# Minibinder variants against a thioester reductase domain

The binder covers a largely hydrophobic patch of helices and loops, edged with arginines, on a thioester reductase (TE) domain-containing protein from Pseudomonadota. All structures and binding effects here are computed, not measured.

Target sequence: MSHVFLTGASGTIGSALLPRLLADPNQQVTVLLRASDSADLRNRLTGLHAAWTLADGDPRLQRLHAVRGDIAQPQLGLSGAQHADLAQQVTHIIHCAASVKLNMALGEARATAVTPTRSVLALARDCATQGQLRKVDLVSTVGVWGRSPGTMPERPLPEVSDFHNTYEAAKAEAERVIWAEGRGLPITVHRPSMVVGDSRDGRVIHFQVFYHLCEFLSGGRTFGIMPTLGHTRLDTVPVDWVADAIAWASAHPQTAGQIFHLCSGPAHAIPITTLQQVVRETWQRHGRPLPTLRTLDRRWLERLVPVIGALAGARTRRALRGLPPVLAYLAEDQGFSNTDSLRRLQDAGLPLPDVADYLQPVLQHYLAHLAARAAARH

Starting binder: SRKKEALAYEMYSKLRERFPEIAERFRGLLEDAIAQGEPTAAMHMMRFIAGFNGDPELYEDFKRIIARQ

Here is the predicted structure of the unmutated complex.
Amino acid sequence: MSHVFLTGASGTIGSALLPRLLADPNQQVTVLLRASDSADLRNRLTGLHAAWTLADGDPRLQRLHAVRGDIAQPQLGLSGAQHADLAQQVTHIIHCAASVKLNMALGEARATAVTPTRSVLALARDCATQGQLRKVDLVSTVGVWGRSPGTMPERPLPEVSDFHNTYEAAKAEAERVIWAEGRGLPITVHRPSMVVGDSRDGRVIHFQVFYHLCEFLSGGRTFGIMPTLGHTRLDTVPVDWVADAIAWASAHPQTAGQIFHLCSGPAHAIPITTLQQVVRETWQRHGRPLPTLRTLDRRWLERLVPVIGALAGARTRRALRGLPPVLAYLAEDQGFSNTDSLRRLQDAGLPLPDVADYLQPVLQHYLAHLAARAAARH
Amino acid sequence: SRKKEALAYEMYSKLRERFPEIAERFRGLLEDAIAQGEPTAAMHMMRFIAGFNGDPELYEDFKRIIARQ
């Protein structure tokens, strides 16, 4: 019998993973959740599956368990007894970090990336020595490459010192910890690119960086003022394929020791100017008038943002806080090779969806969500 | 050019009348842009400021001034 320990179940990737893990009738799943007490834990666990609308007594619900903890704490905030119980029961570990704030202090970023990685590795080692550990899957990011130019390989990191933000730096440090402290453990590292909605219907639980970038690229929020975009390509990947890939790797011990770029790859990443055109056309088709675009040198735009922020209201300042991280990505000439992972996943019946096929459902779902929100306000 | 610089100063005068505190904070950016031969960049910044601060008439006036260059 298999028993998966999953962190990050409430995040974008983790929430997609959970139903896939429970689809195996011979698999137990324990999720780590933050909660103030046992009642709050039950409420949060119910929140993970409430939208599934399952009948009372459904076997999937009987195979789903939760423990109260906190990834930022040593030993995931677990008691010694809880840790020992997991060490005896858990056969598979999936550490699926939730999305983190891109502008947080380095210490906070390390507490959410490095500390939990050490705790998960310690639990994995106890599972291996006291129990029946078969596989560990750790979710990282292509961002661990920082600003490194060229096409990044599916290999352990060399020295990388220049990052877009503290999140990338902390994840890169966490990957070094994996290889330094995880020797002899059956680990696969997954580096997804920018995760977007489901490839078929565009559904996603959080509208994160990609969607803010799309709003920026539309020009509607900037009165048509745009930086020079250049020839940057944006690497995206749909959440359903990422979840399929990780669930597959968890079930296949032969993937141990591998690093997978779960991404579109340099040939299929979408040119940023193409994305802008598609976004603007889609917004206009959905009744959103857009201003004429005018380009502005990026250095001037960056200097202007603080001026407006200092004099604008709190809502405007909050919206502008996202622009500097987005602007940093727009000048990059970087790609991520997926040759090995793509071959393995395609052979397993998990072909990479083409961005040309899923971009419309992704954008349409987002716009439908905005329209539903606008209707609810009336 | 001197025409574009004159248009940028025309826009700055209007910005200062409408948003004097913003104009004072923007003045350094205006002078830098002009010194670097980029008065059109300063004009687009002022149009952006007008729109962002909720003055659509000034935004459209700035759009018309920019079109005259």

The 69-residue binder docks mainly through helices 2 and 3. Residues numbered above 200 are the target's, and all others named are the binder's.

Round 1. M45I/G51F changes helix 3, where Met45 rests against Leu296, Trp300 and Leu304, and Gly51 grazes Phe223. If the pair is introduced, binding is predicted to weaken. No reliable pose emerges, so contacts cannot show which substitution is responsible.

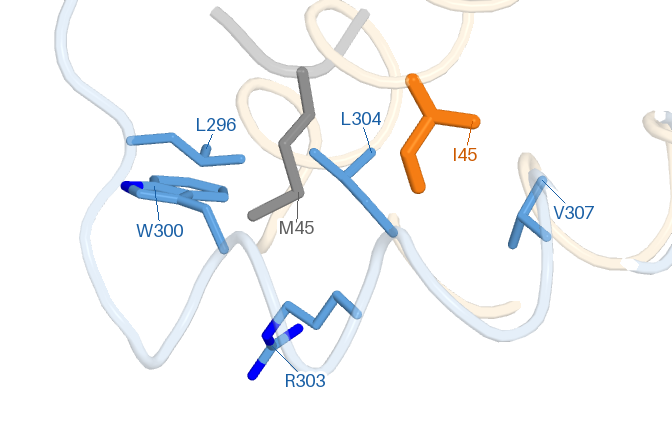
M45I, with the old side chain gray, the new one orange, and target residues including Leu296, Trp300 and Leu304 blue. Here and below, any dashes link polar atoms that lie close in one sampled model; the description keeps to bonds found in a majority of the models.

Round 2. F48N replaces a helix 3 ring lying against Thr222, Phe223, Ile225, Leu304 and Ile308. When it is applied, modelled binding weakens. The variant cannot be placed with confidence; a small polar amide probably suits this greasy site poorly.

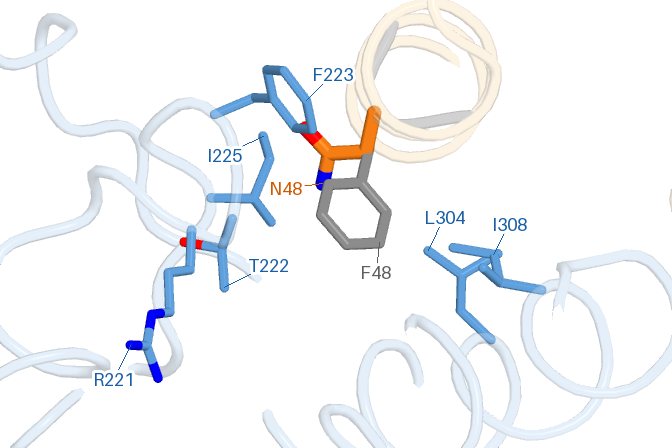
F48N laid onto the earlier design's pose, near target Phe223, Ile225 and Leu304.

Round 3. A33R/F48W enlarges that same ring and replaces Ala33, which meets Trp300 from helix 2. This variant is predicted to bind less strongly than the start. Its docking is uncertain, and either larger side chain might crowd the interface.

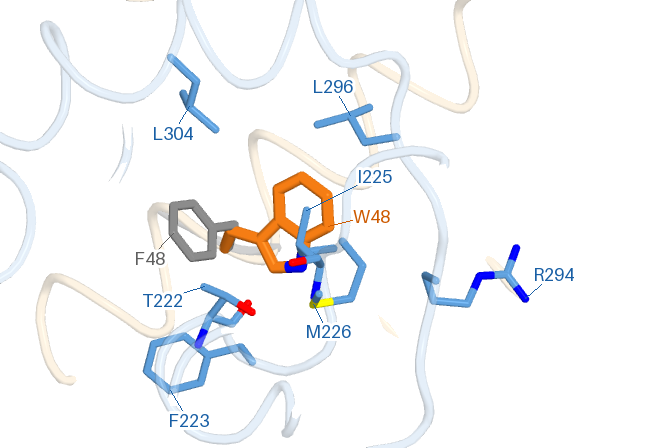
F48W laid onto the earlier design's pose, near target Phe223, Ile225 and Leu296.

Round 4. F48M puts a flexible thioether in place of the ring between the target's Phe223 loop and Leu304 helix. If it is introduced, predicted binding improves greatly, and it is carried forward. Met48 contacts Ile225, Leu301 and Leu304, probably fitting where a rigid ring cannot. The Phe52 backbone gains a hydrogen bond to Thr316, while Tyr59 loses one to the Phe223 backbone.

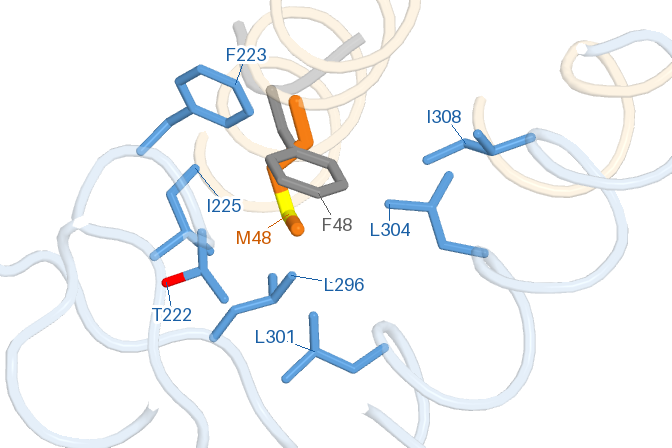
F48M among target Ile225, Leu301 and Leu304.

Round 5. D32F removes a helix 2 aspartate that leans on Trp300 and forms a salt bridge with Arg303. When it is applied, binding is expected to weaken sharply. No dependable pose results, and a ring presumably cannot make up for the lost charge pair.

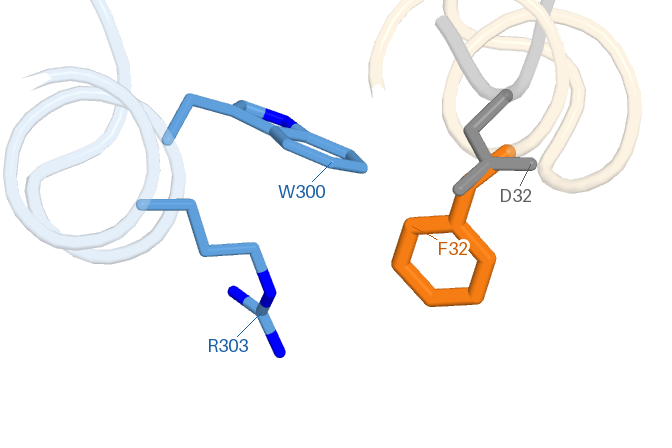
D32F beside target Trp300 and Arg303.

Round 6. L29I/M48F alters Leu29, which touches Trp300, Arg303 and Leu304 from helix 2, and Met48, which reaches Leu301. The variant is computed to bind less strongly than the best design so far. Ile29 loses Leu304, Phe48 misses Leu301, and Phe52 gives up its Phe223 contact and Thr316 hydrogen bond. Round 4 makes the restored ring the likelier cause.

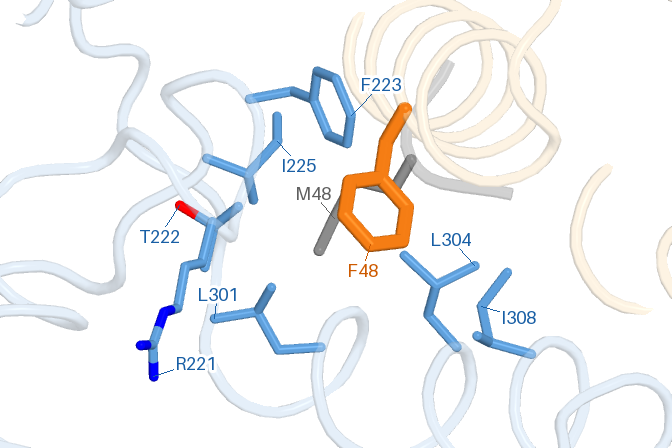
M48F among target Phe223, Leu301, Leu304 and Ile308.

Round 7. I49Y/G51M adds bulk to helix 3, where Ile49 sits against Leu304 and Ile308, and Gly51 skims Phe223. If both are introduced, predicted binding falls steeply. The binder has no trustworthy placement; crowding at either position is plausible.

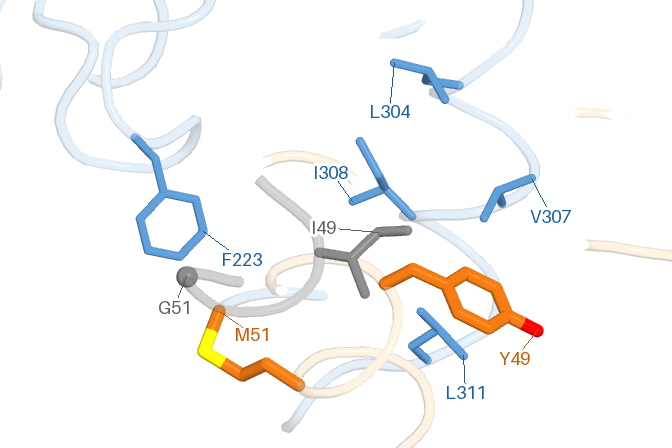
I49Y/G51M near target Phe223, Leu304, Ile308 and Leu311.

Round 8. I49V trims one carbon from the side chain facing Leu304 and Ile308. When it is applied, binding is expected to stay about the same, and Ile49 remains. Val49 only brushes those residues and Leu311, but Arg47 gains a hydrogen bond to the Phe223 backbone and Met48 reaches Thr222, perhaps compensating.

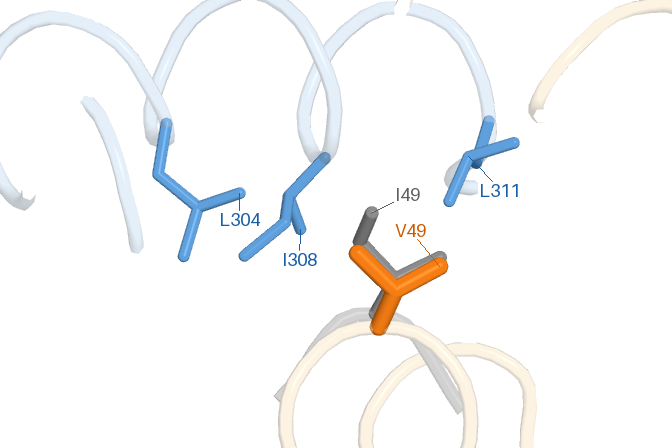
I49V beside target Leu304, Ile308 and Leu311.

Round 9. L29A/H44I shortens the leucine on Trp300, Arg303 and Leu304 and replaces helix 3's His44, which touches Ile225 and Arg294. In the model, this variant seems to bind less strongly than the best design so far. Ile44 adds Leu296, but Ala29 scarcely reaches the target and Phe26 leaves Leu304. Thinner helix 2 packing may be responsible, though neither substitution is isolated.

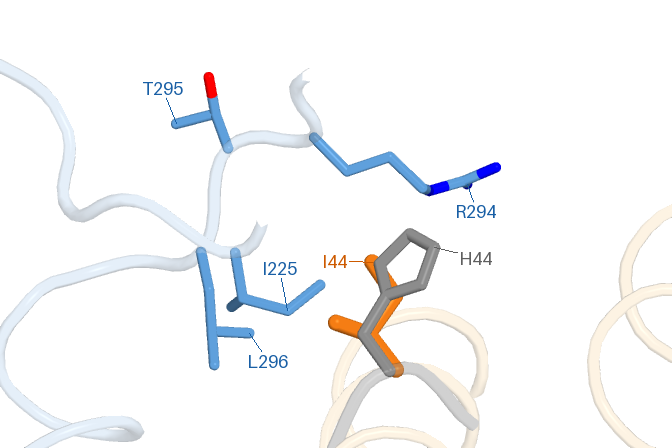
H44I beside target Ile225, Arg294 and Leu296.

Round 10. N53A/K63E changes Asn53 in helix 3, just within reach of Ala312, and Lys63 in helix 4, which has no lasting target contact. If the pair is introduced, predicted binding improves, and both are kept. Ala53 meets Leu311 and Glu63 forms a salt bridge with Arg294; Ala41 also gains Trp300, though Phe52 loses its Thr316 hydrogen bond. Nonpolar packing, charge pairing or both could explain the gain.

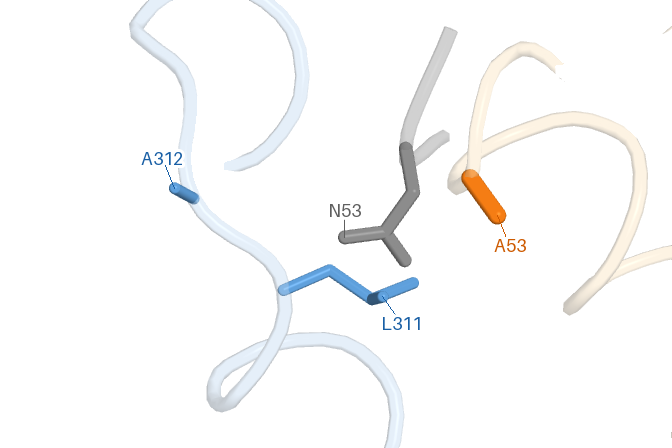
N53A beside target Leu311 and Ala312.

Round 11. G51W puts an indole where glycine hardly meets Phe223. When it is applied, modelled binding weakens greatly. Trp51 contacts Phe223 and Arg315, with a backbone hydrogen bond to the latter, but Phe52 loses Phe223. Bulk here may disturb neighbouring packing, consistent with rounds 1 and 7.

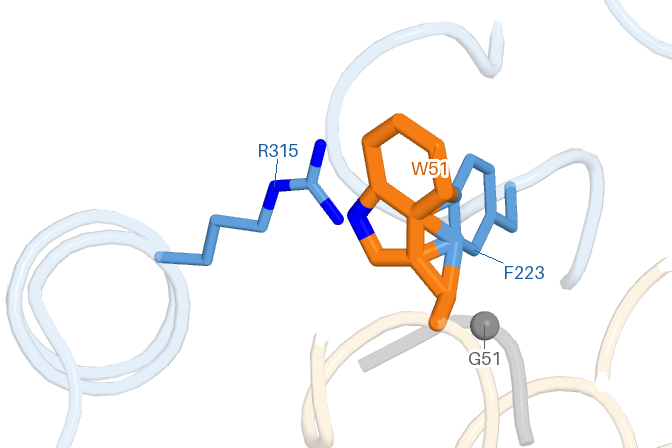
G51W beside target Phe223 and Arg315.

Round 12. L29I, now alone, moves the branch point of the side chain on Trp300, Arg303 and Leu304. The variant is predicted to bind about as strongly as the best design so far, and is not kept. Ile29 loses Leu304 but holds the other two, which apparently suffices despite some losses elsewhere. This again points to M48F in round 6.

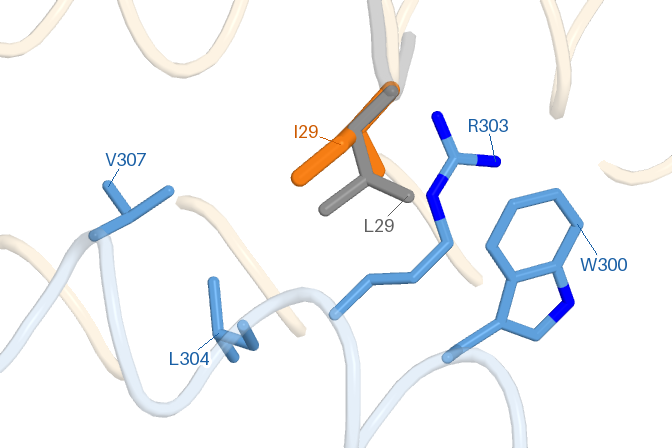
L29I against target Trp300, Arg303 and Leu304.

Round 13. L29Y/E38D enlarges that leucine and shortens loop residue Glu38, which pairs with Arg299 and hydrogen bonds to Trp300. If both are introduced, binding is predicted to weaken severely. Tyr29 shifts to Arg303 and Val307, Asp38 pairs with Arg294 instead, and Gln36 loses Arg299 and Trp300. The loosened hold around Trp300 is a likely cause, attributable to either substitution or both.

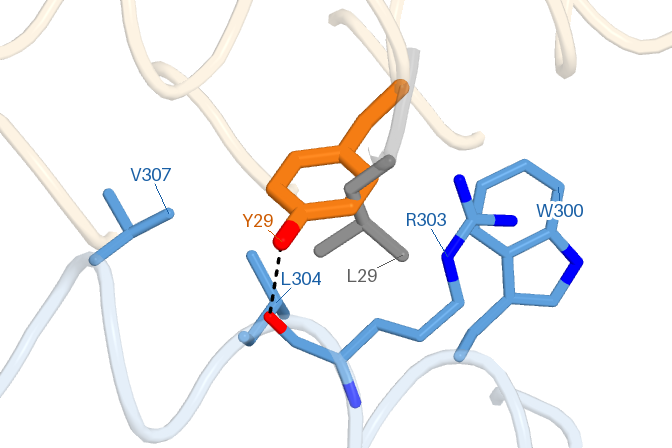
L29Y near target Trp300, Arg303 and Val307.

Round 14. R47L replaces a helix 3 arginine that hydrogen bonds to the Phe223 backbone but lies near the positive Arg294. When it is applied, binding is expected to strengthen, and it is carried forward. Leu47 rests against Arg294, while His44 and Tyr59 gain hydrogen bonds to the backbones of Thr295 and Phe223, respectively. Relief of charge repulsion probably contributes.

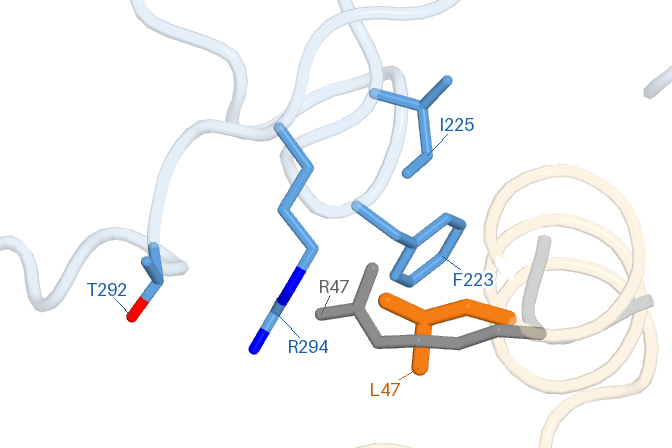
R47L near target Phe223 and Arg294.

Round 15. E38L/E63K removes the glutamates paired with Arg299 and Arg294. By computation, this variant seems to bind about as strongly as the best design so far, which stands. Leu38 still contacts Trp300, and Lys63 only grazes Arg294. The contacts do not explain why losing both salt bridges costs so little, and Glu63's part in round 10 remains uncertain.

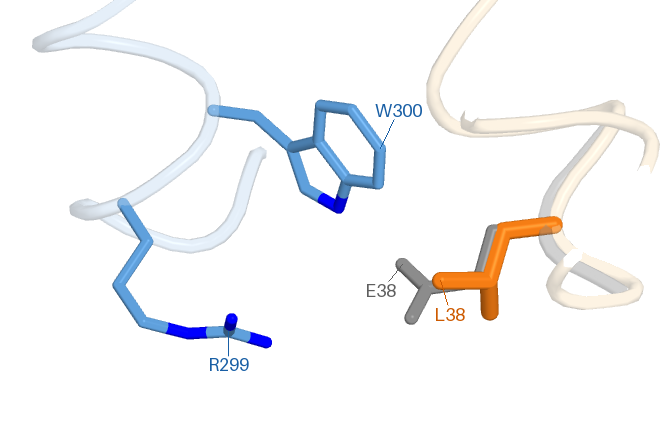
E38L beside target Arg299 and Trp300.

Round 16. F52R replaces the helix 3 ring set among Phe223, Ile308, Thr316 and Leu320. If it is introduced, predicted binding stays about the same, so Phe52 remains. Arg52 keeps Phe223 and Ile308 and hydrogen bonds to the Arg221 backbone, which may offset the lost packing.

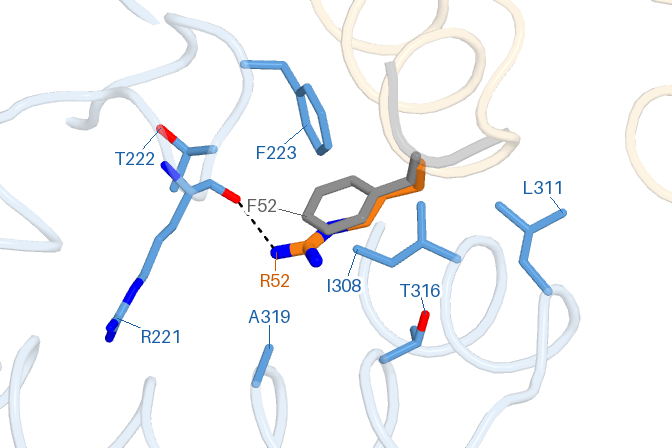
F52R near target Arg221, Phe223 and Ile308.

The best design overall carries R47L/F48M/N53A/K63E. It is predicted to bind far better than the start, with a confidently modelled interface.

Final binder: SRKKEALAYEMYSKLRERFPEIAERFRGLLEDAIAQGEPTAAMHMMLMIAGFAGDPELYEDFERIIARQ

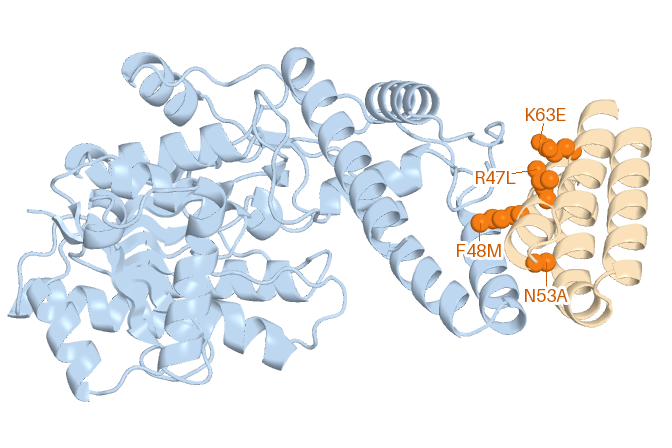
The final complex, with the target pale blue, the binder pale orange, and side chains that differ from the start as orange spheres.

The predictions favor a hydrophobic centre of Met45, Met48 and Ile49 over target Leu304, with flexible methionine at 48 the clearest preference. Around target Trp300 they favor leucine or isoleucine at 29, and Asp32 paired with Arg303. Beside target Arg294, leucine at 47 is preferred to arginine. Ala53 and Glu63 help as a pair, although the salt bridges from 38 and 63 appear dispensable when changed together. Valine at 49 and arginine at 52 are tolerated. The predictions argue against asparagine or aromatic rings at 48, phenylalanine at 32 and bulk at 51. Alanine or tyrosine at 29, isoleucine at 45 and tyrosine at 49 also merit caution, though each appears only alongside another substitution.